# Side-chain substitutions in a minibinder against a DinB superfamily protein

The target was a DinB superfamily protein from Cytophagales.

Target sequence: MQESQRIADQLKRSMEGEAWHGPALLELLADVSAPEAAAHPLPVAHSIWELCLHLNCWQVAVLQRLQGQAMEYAPDEDWPTPPAPTEAAWQQALEQLQYTYRQLQAAILQLPDEQLEQPCPGKNYSLYILLHGLIQHILYHGGQIALLRKALQV

Starting binder: SLEEDVDEAIEYAEMLAKRYGDKMDFELFILGIKQIAKQGDEEAAKKIRDLLKKLAETDDEEVVAQLISQIFKAILEAVEKEAAKKAAAQ

Computed backbone of the complex, before any changes:
């Protein structure tokens, strides 16, 4: 089994399940309503909706870097402001997250293992570190979402 | 040709991003088109170029939504098909 396939499997587990630790990101988001996603039950913390948009920003950034782009977000650009909290808008955000994930999964599965050792464009670390960093980032914010769900009694 | 279909698809996607101001959908289209170009899939590139052309030619809100959904589906079908082929070839 190629290393890119092992990385894709770990991304799948972090997003869809079965994750080793507990619920995966999409499992945590599945029963969250738009009002719950928009809420700030911890006033100094980001909402579930803001975390969802932030994670999708980073999935897009990883796709761009896999295509050789040395992109950077401007300060706070990776924290988009959510729109008015309609259920349609929340479902659109969830659909974009899932679309980007599926496109990223397909791109990773097509990576030759040799490319994993190549530098991430514009960075001093490899594509291997980038991809595992994304998986870690998903689980990191997944933990924040799990806490926010408890505060909202979801 | 593949290059012509890809270039035209990207041009339509960039024009649409400017028109609608929602950069995420059209950025995702461009990223998908570029992956399809790497795959050498001219049939998929042409299909997506044609869907983007149709999207550029309408302002009907329901048709716009349907075409955006169709473009996402077409991109995923192409990239996931190739990914599955590469996984099976190991």
């Amino acid at each position: 089994m190629q290393e890119s396939q092992r990385i894709a499997d770990q991304l799948k587990r972090s997003m869809e399940g079965e994750a080793w630790h507990g619920p995966a990101l999409l499992e945590l988001l599945a029963d969250v309503s738009a009002p719950e996603a928009a809420a700030h039950p911890l006033p100094v913390a980001h909402s579930i909706w803001e975390l969802c948009l932030h994670l999708n920003c980073w999935q897009v950034a990883v796709l761009q870097r896999l295509q050789g782009q040395a992109m950077e977000y401007a300060p706070d650009e990776d924290w988009p402001t959510p729109p008015a909290p309609t259920e349609a808008a929340w479902q659109q955000a969830l659909e974009q997250l899932q679309y980007t994930y599926r496109q990223l999964q397909a791109a990773i599965l097509q990576l030759p293992d040799e490319q994993l050792e190549q530098p991430c464009p514009g960075k001093n670390y490899s594509l291997y570190i980038l991809l595992h960093g994304l998986i870690q980032h998903i689980l990191y914010h997944g933990g924040q979402i799990a806490l926010l769900r408890k505060a909202l009694q979801v | 040709s593949l290059e012509e279909d890809v270039d035209e698809a990207i041009e339509y996607a960039e024009m649409l991003a400017k028109r609608y101001g929602d950069k995420m959908d059209f950025e995702l289209f461009i990223l998908g088109i570029k992956q399809i170009a790497k795959q050498g899939d001219e049939e998929a590139a042409k299909k997506i170029r044609d869907l983007l052309k149709k999207l550029a030619e309408t302002d009907d809100e329901e048709v716009v939504a349907q075409l955006i959904s169709q473009i996402f589906k077409a991109i995923l079908e192409a990239v996931e098909k190739e990914a599955a082929k590469k996984a099976a070839a190991q």

All structures and binding outcomes described here were computed rather than measured.

## Round 1: positions 35 and 83

The starting binder, serving as the template, received two substitutions: Q to M at position 35 and A to G at position 83. Q35, in helix 2, had hydrogen-bonded to target Q110, while A83, in helix 4, had packed against target A106 and L109.

The pair was predicted to weaken binding greatly and was dropped. M35 lay against target A106 and A107, and G83 only grazed target Q110. The lost hydrogen bond, the missing methyl group or glycine's poor helix propensity could each have contributed.

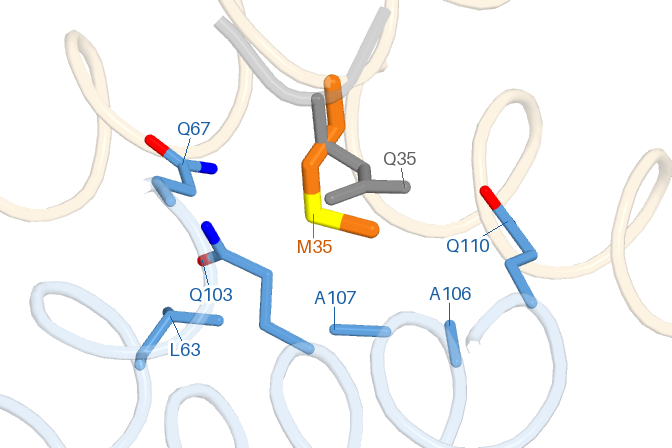
Q to M at position 35 near target A106, A107 and Q110, with the old side chain gray, the new one orange and target residues blue. These views use one predicted model apiece and draw its polar contacts as dashes; the text counts only contacts that most of the models share.

## Round 2: positions 25 and 28

Helix 2 took D to Q at position 25 and L to Q at position 28. D25 had hydrogen-bonded to target Q96, and L28 had rested on target T100.

These substitutions were predicted to be harmless but no improvement, so the template stayed. Q25 merely brushed the target, while Q28 hydrogen-bonded to target T100 and the backbone of Q96. The new bonds may have offset the lost contacts.

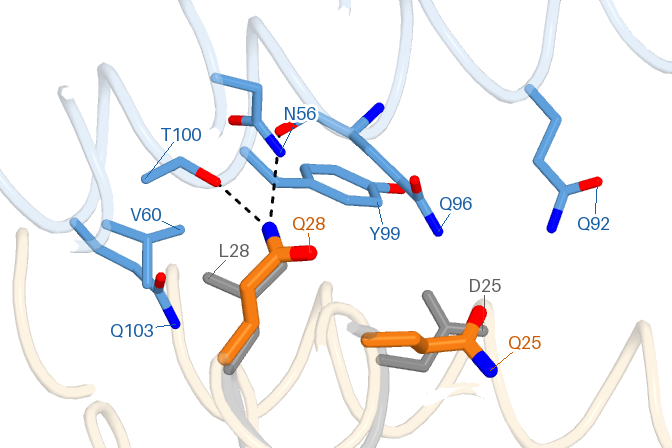
D to Q at position 25 and L to Q at position 28, near target Q92, Q96 and T100.

## Round 3: positions 31 and 34

The substitutions were L to A at position 31 and K to L at position 34. L31 had packed against target L63 and Q64, with a backbone hydrogen bond to Q67. K34 had only skimmed target Q67 and Q69.

The variant badly underperformed in silico and was discarded. Neither new residue kept a steady contact, and the binder shifted. Losing leucine's nonpolar bulk seemed the likelier cause, though it was not tested alone.

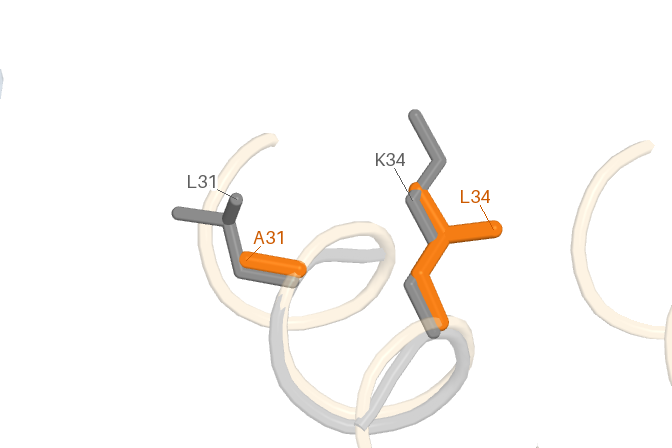
L to A at position 31 and K to L at position 34, with the old binder overlaid on the new pose.

## Round 4: positions 24 and 31

This round combined M to Y at position 24 with L to H at position 31. M24 had lain against target V60 and Q96, and L31 against target L63 and Q64.

The combination was predicted to destabilize the complex severely and was not kept. No reliable binding arrangement emerged, leaving no contacts to interpret. Either rigid ring might have fitted poorly in place of an aliphatic chain.

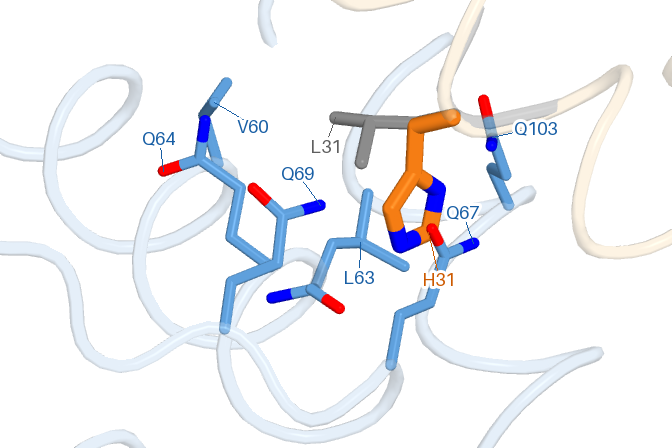
L to H at position 31 near target L63, Q64 and Q67, with the variant overlaid on the earlier pose.

## Round 5: positions 35 and 39

Two side chains were shortened, by Q to T at position 35 and Q to N at position 39. Both glutamines had hydrogen-bonded to target Q110, and Q39 had also packed against it.

Binding was predicted to weaken sharply, and the template stood. T35 bonded to target Q67 instead, N39 scarcely reached Q110, and binder E82 lost its packing there. The shorter chains probably could not hold that target glutamine.

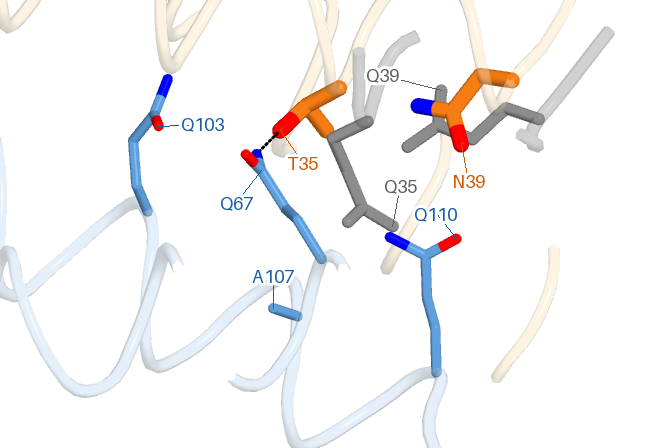
Q to T at position 35 and Q to N at position 39, near target Q67 and Q110.

## Round 6: position 35

A single substitution, Q to R at position 35, replaced a hydrogen-bond partner of target Q110.

It was predicted to be harmful and was set aside. R35 found no steady partner and the binder moved, costing contacts from binder M24, E27 and L28. Glutamine's length and neutral amide, which both donates and accepts hydrogen bonds, apparently suited this spot better.

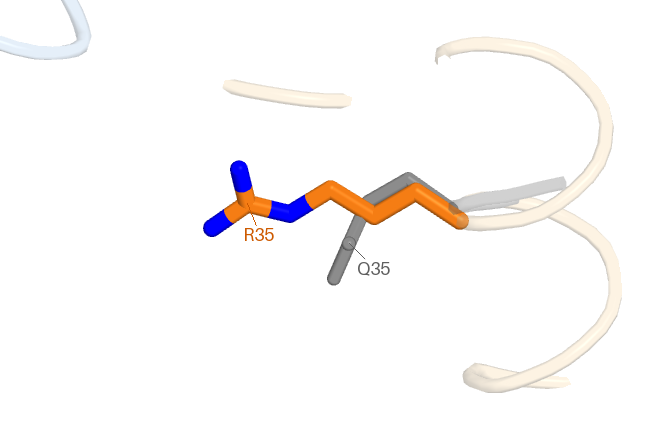
Q to R at position 35, with the old binder overlaid on the new pose.

## Round 7: position 76

Helix 4 received L to E at position 76, where leucine had packed against target Y99, R102 and Q103.

This variant underperformed in silico and was dropped. E76 retained only target Y99 and formed no salt bridge with R102, while several helix 2 contacts rearranged. The site seemed to favor a nonpolar group against the ring and side-chain carbons of these target residues.

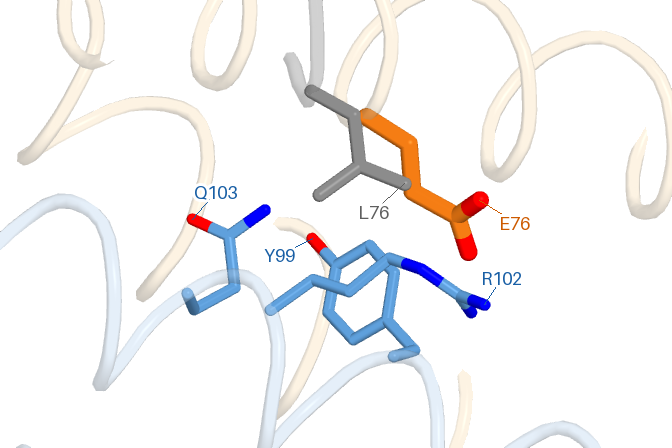
L to E at position 76, near target Y99, R102 and Q103.

## Round 8: position 82

The substitution E to Q at position 82 neutralized a residue that had packed against target Q110.

It was predicted to weaken binding, so E82 remained. Q82 made only glancing contact, and binder Q35 lost its hydrogen bond to target Q110, although other contacts appeared. Glutamate may have helped organize this polar cluster, but the contacts did not show how.

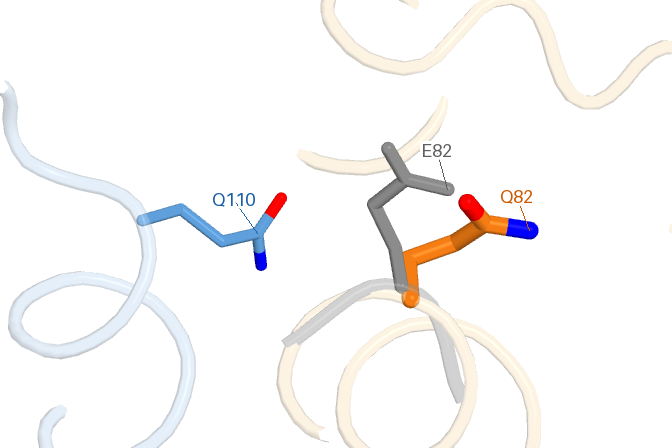
E to Q at position 82, beside target Q110.

## Round 9: position 69

Next came S to R at position 69, a helix 4 site where serine had made no steady target contact.

The substitution was predicted to strengthen binding, and this variant became the template. R69 formed a salt bridge with target E95, while binder L28 and L31 gained packing on target V60 and Q67, respectively. The long, positive side chain probably helped by reaching an acid that serine could not.

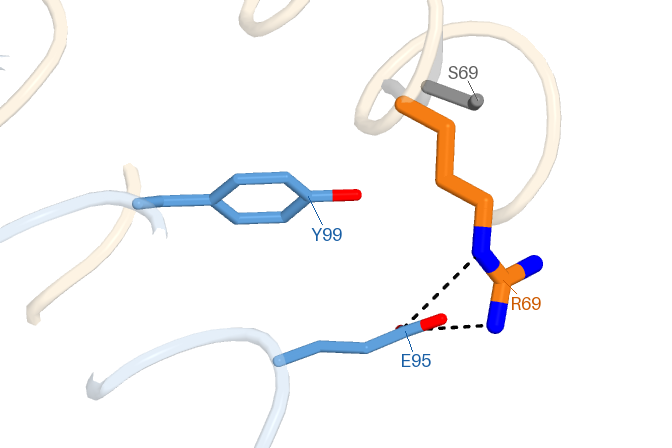
S to R at position 69, near target E95 and Y99.

## Round 10: position 87

The template, now carrying R69, received A to M at position 87. A87 had made a backbone hydrogen bond to target Q5.

The change was predicted to be harmless, with no clear gain, and was not adopted. M87 packed against target L109 instead, perhaps trading one modest peripheral contact for another.

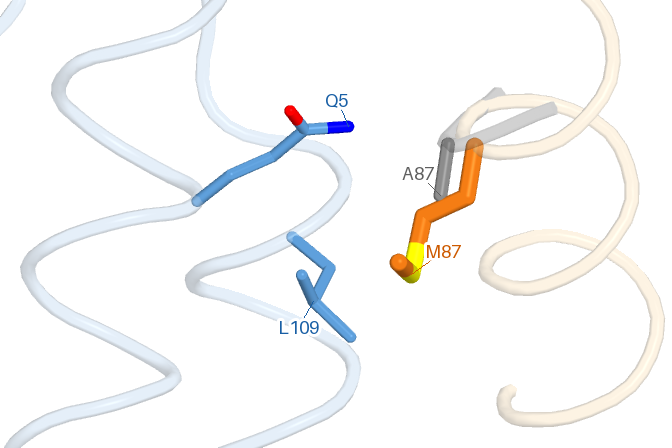
A to M at position 87, near target Q5 and L109.

## Round 11: position 80

The substitution was E to A at position 80, where glutamate had formed a salt bridge with target R102.

It was predicted to destabilize the complex strongly and was discarded. A80 had no lasting contact, and binder V79 lost its backbone hydrogen bond to target Q110. The charge pair probably helped anchor helix 4.

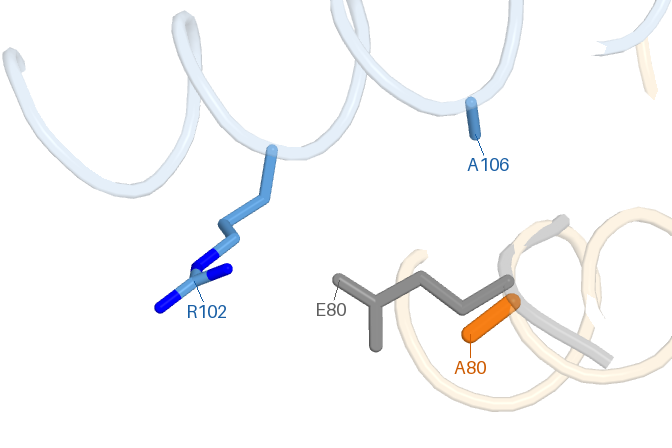
E to A at position 80, near target R102 and A106.

## Round 12: position 83

A to L at position 83 enlarged a side chain that had sat against target A106 and L109.

The variant underperformed by a wide margin in silico, leaving the template unchanged. L83 touched target Q105 and A106 but not L109, and contacts rearranged as far away as binder L28 and L31. The helices likely approached too closely here to accommodate leucine.

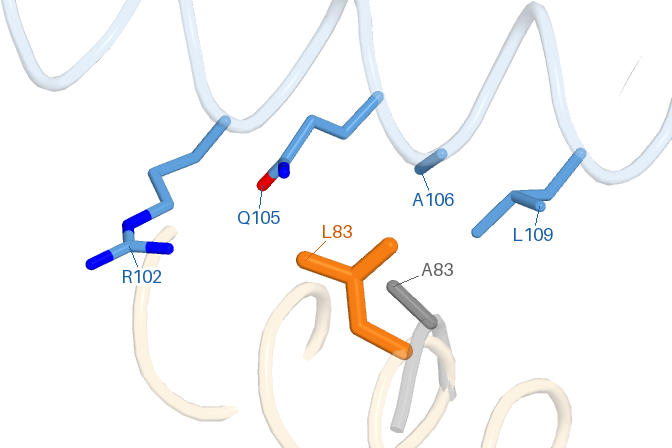
A to L at position 83 near target Q105, A106 and L109, with the old binder overlaid on the new pose.

## Round 13: positions 35 and 76

Q to T at position 35 was paired with L to Q at position 76. Q35 had bonded to target Q110, and L76 had covered target Y99, R102 and Q103.

Together they were predicted to be very harmful, and neither was kept. T35 again turned to target Q67, while Q76 packed only on target R102. As in round 7, a polar residue at 76 covered less of the patch, though its share of the loss could not be separated.

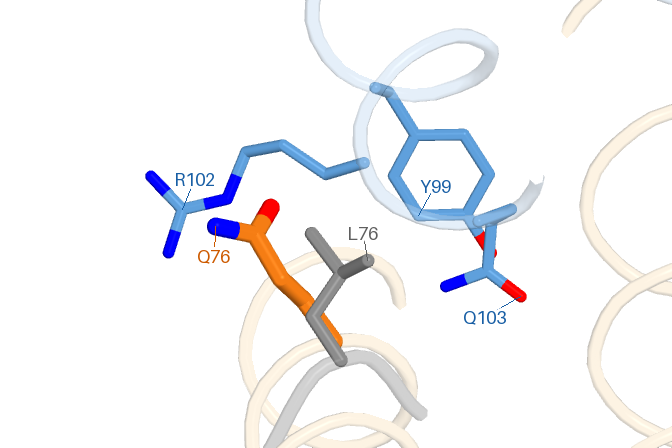
L to Q at position 76, near target Y99, R102 and Q103.

## Round 14: position 32

Helix 2 took G to D at position 32, where glycine had lightly touched target Q103.

This was predicted to weaken binding drastically, and G32 stayed. The model gave no dependable placement for the binder. Plausibly, the tight space left no room for a side chain, particularly a charged one needing water.

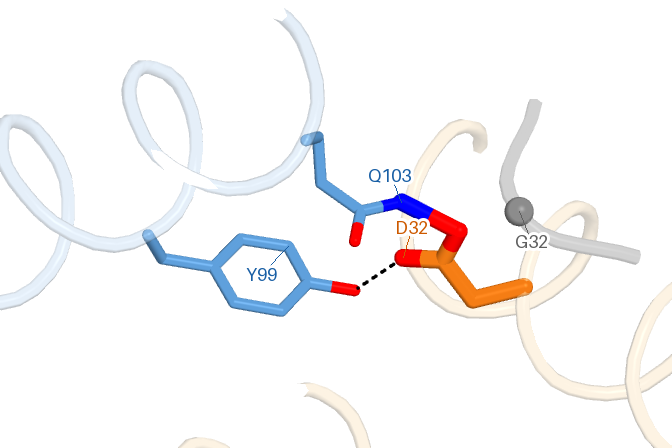
G to D at position 32, near target Y99 and Q103.

## Round 15: position 80

E to W at position 80 put an aromatic ring in place of the salt-bridge partner of target R102.

The substitution was predicted to destabilize the complex and was not retained. W80 hydrogen-bonded to the backbone of target R102 and packed against Q105, A106 and L109. Those contacts may explain why it fared less poorly than alanine, yet they apparently could not replace the charge pair.

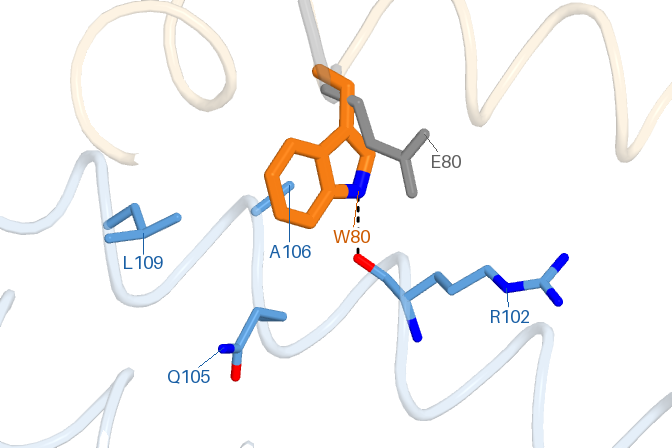
E to W at position 80, near target R102, Q105, A106 and L109.

## Round 16: positions 34 and 72

The substitutions were K to R at position 34 and F to R at position 72. K34 had grazed target Q67 and Q69, and F72 had packed against target Y99.

This variant outperformed the template in silico and replaced it. R34 packed against target Q67, while R72 kept the contact with target Y99 and added a salt bridge to E95. Arginine can both lie against a ring and pair with an acid, which may have helped, but neither substitution was tested alone.

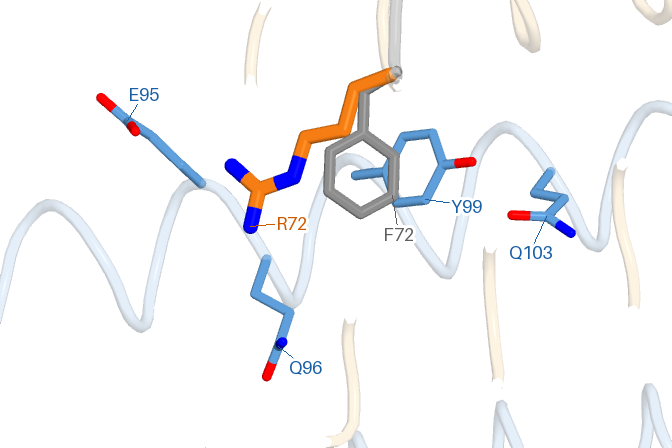
F to R at position 72, near target E95 and Y99.

## Round 17: position 24

The template, now carrying R34, R69 and R72, received M to H at position 24. M24 had packed against target C57 and V60.

Binding was predicted to stay about the same, and M24 was retained. H24 preserved both contacts and added a hydrogen bond to target N56, whose benefit may have been offset by burying a more polar group.

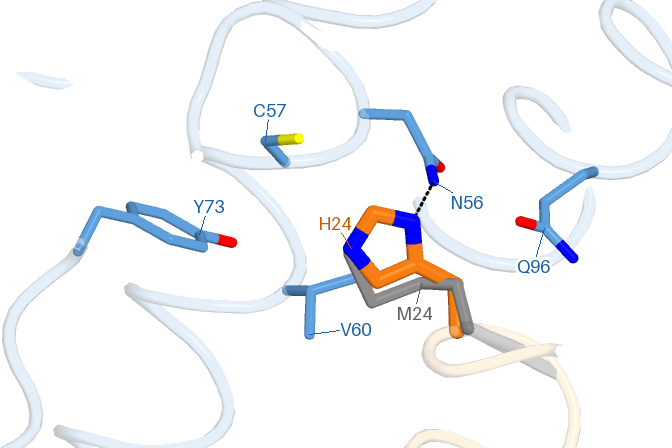
M to H at position 24, near target N56, C57 and V60.

## The best design and what the target favored

The best design came from round 16 and carried K to R at position 34, S to R at position 69 and F to R at position 72. It far outperformed the starting binder in silico, with a confidently modelled interface.

Final binder: SLEEDVDEAIEYAEMLAKRYGDKMDFELFILGIRQIAKQGDEEAAKKIRDLLKKLAETDDEEVVAQLIRQIRKAILEAVEKEAAKKAAAQ

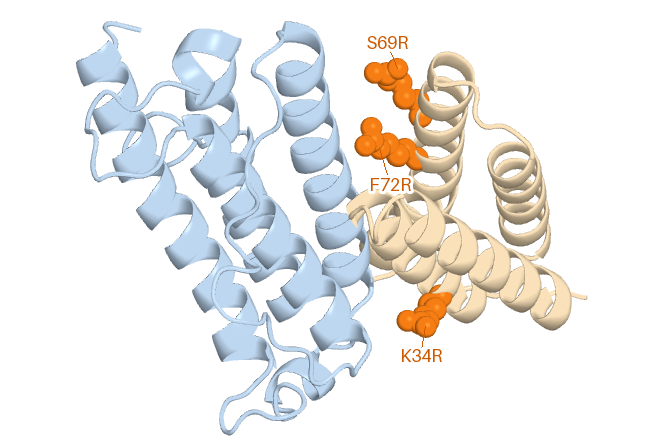
The final complex, with the target pale blue, the binder pale orange and side chains that differ from the start as orange spheres.

Binder helices 2 and 4 carried the interface. The predictions favored complementary charges on helix 4: arginine at 69, and possibly 72, facing target E95, and glutamate at 80 facing target R102. They favored leucine at 76 against target Y99, R102 and Q103, and probably at 31 against target L63 and Q64. Around target Q110, they preferred glutamine at 35, glutamate at 82 and, less certainly, glutamine at 39.

Close approaches appeared to need small residues, with glycine at 32 and alanine at 83. Positions 24, 25, 28 and 87 tolerated some change without predicted gain. The predictions argued against crowding the tight sites, making position 76 polar, disturbing the partners of target Q110 or trading the salt bridge at 80 for extra packing.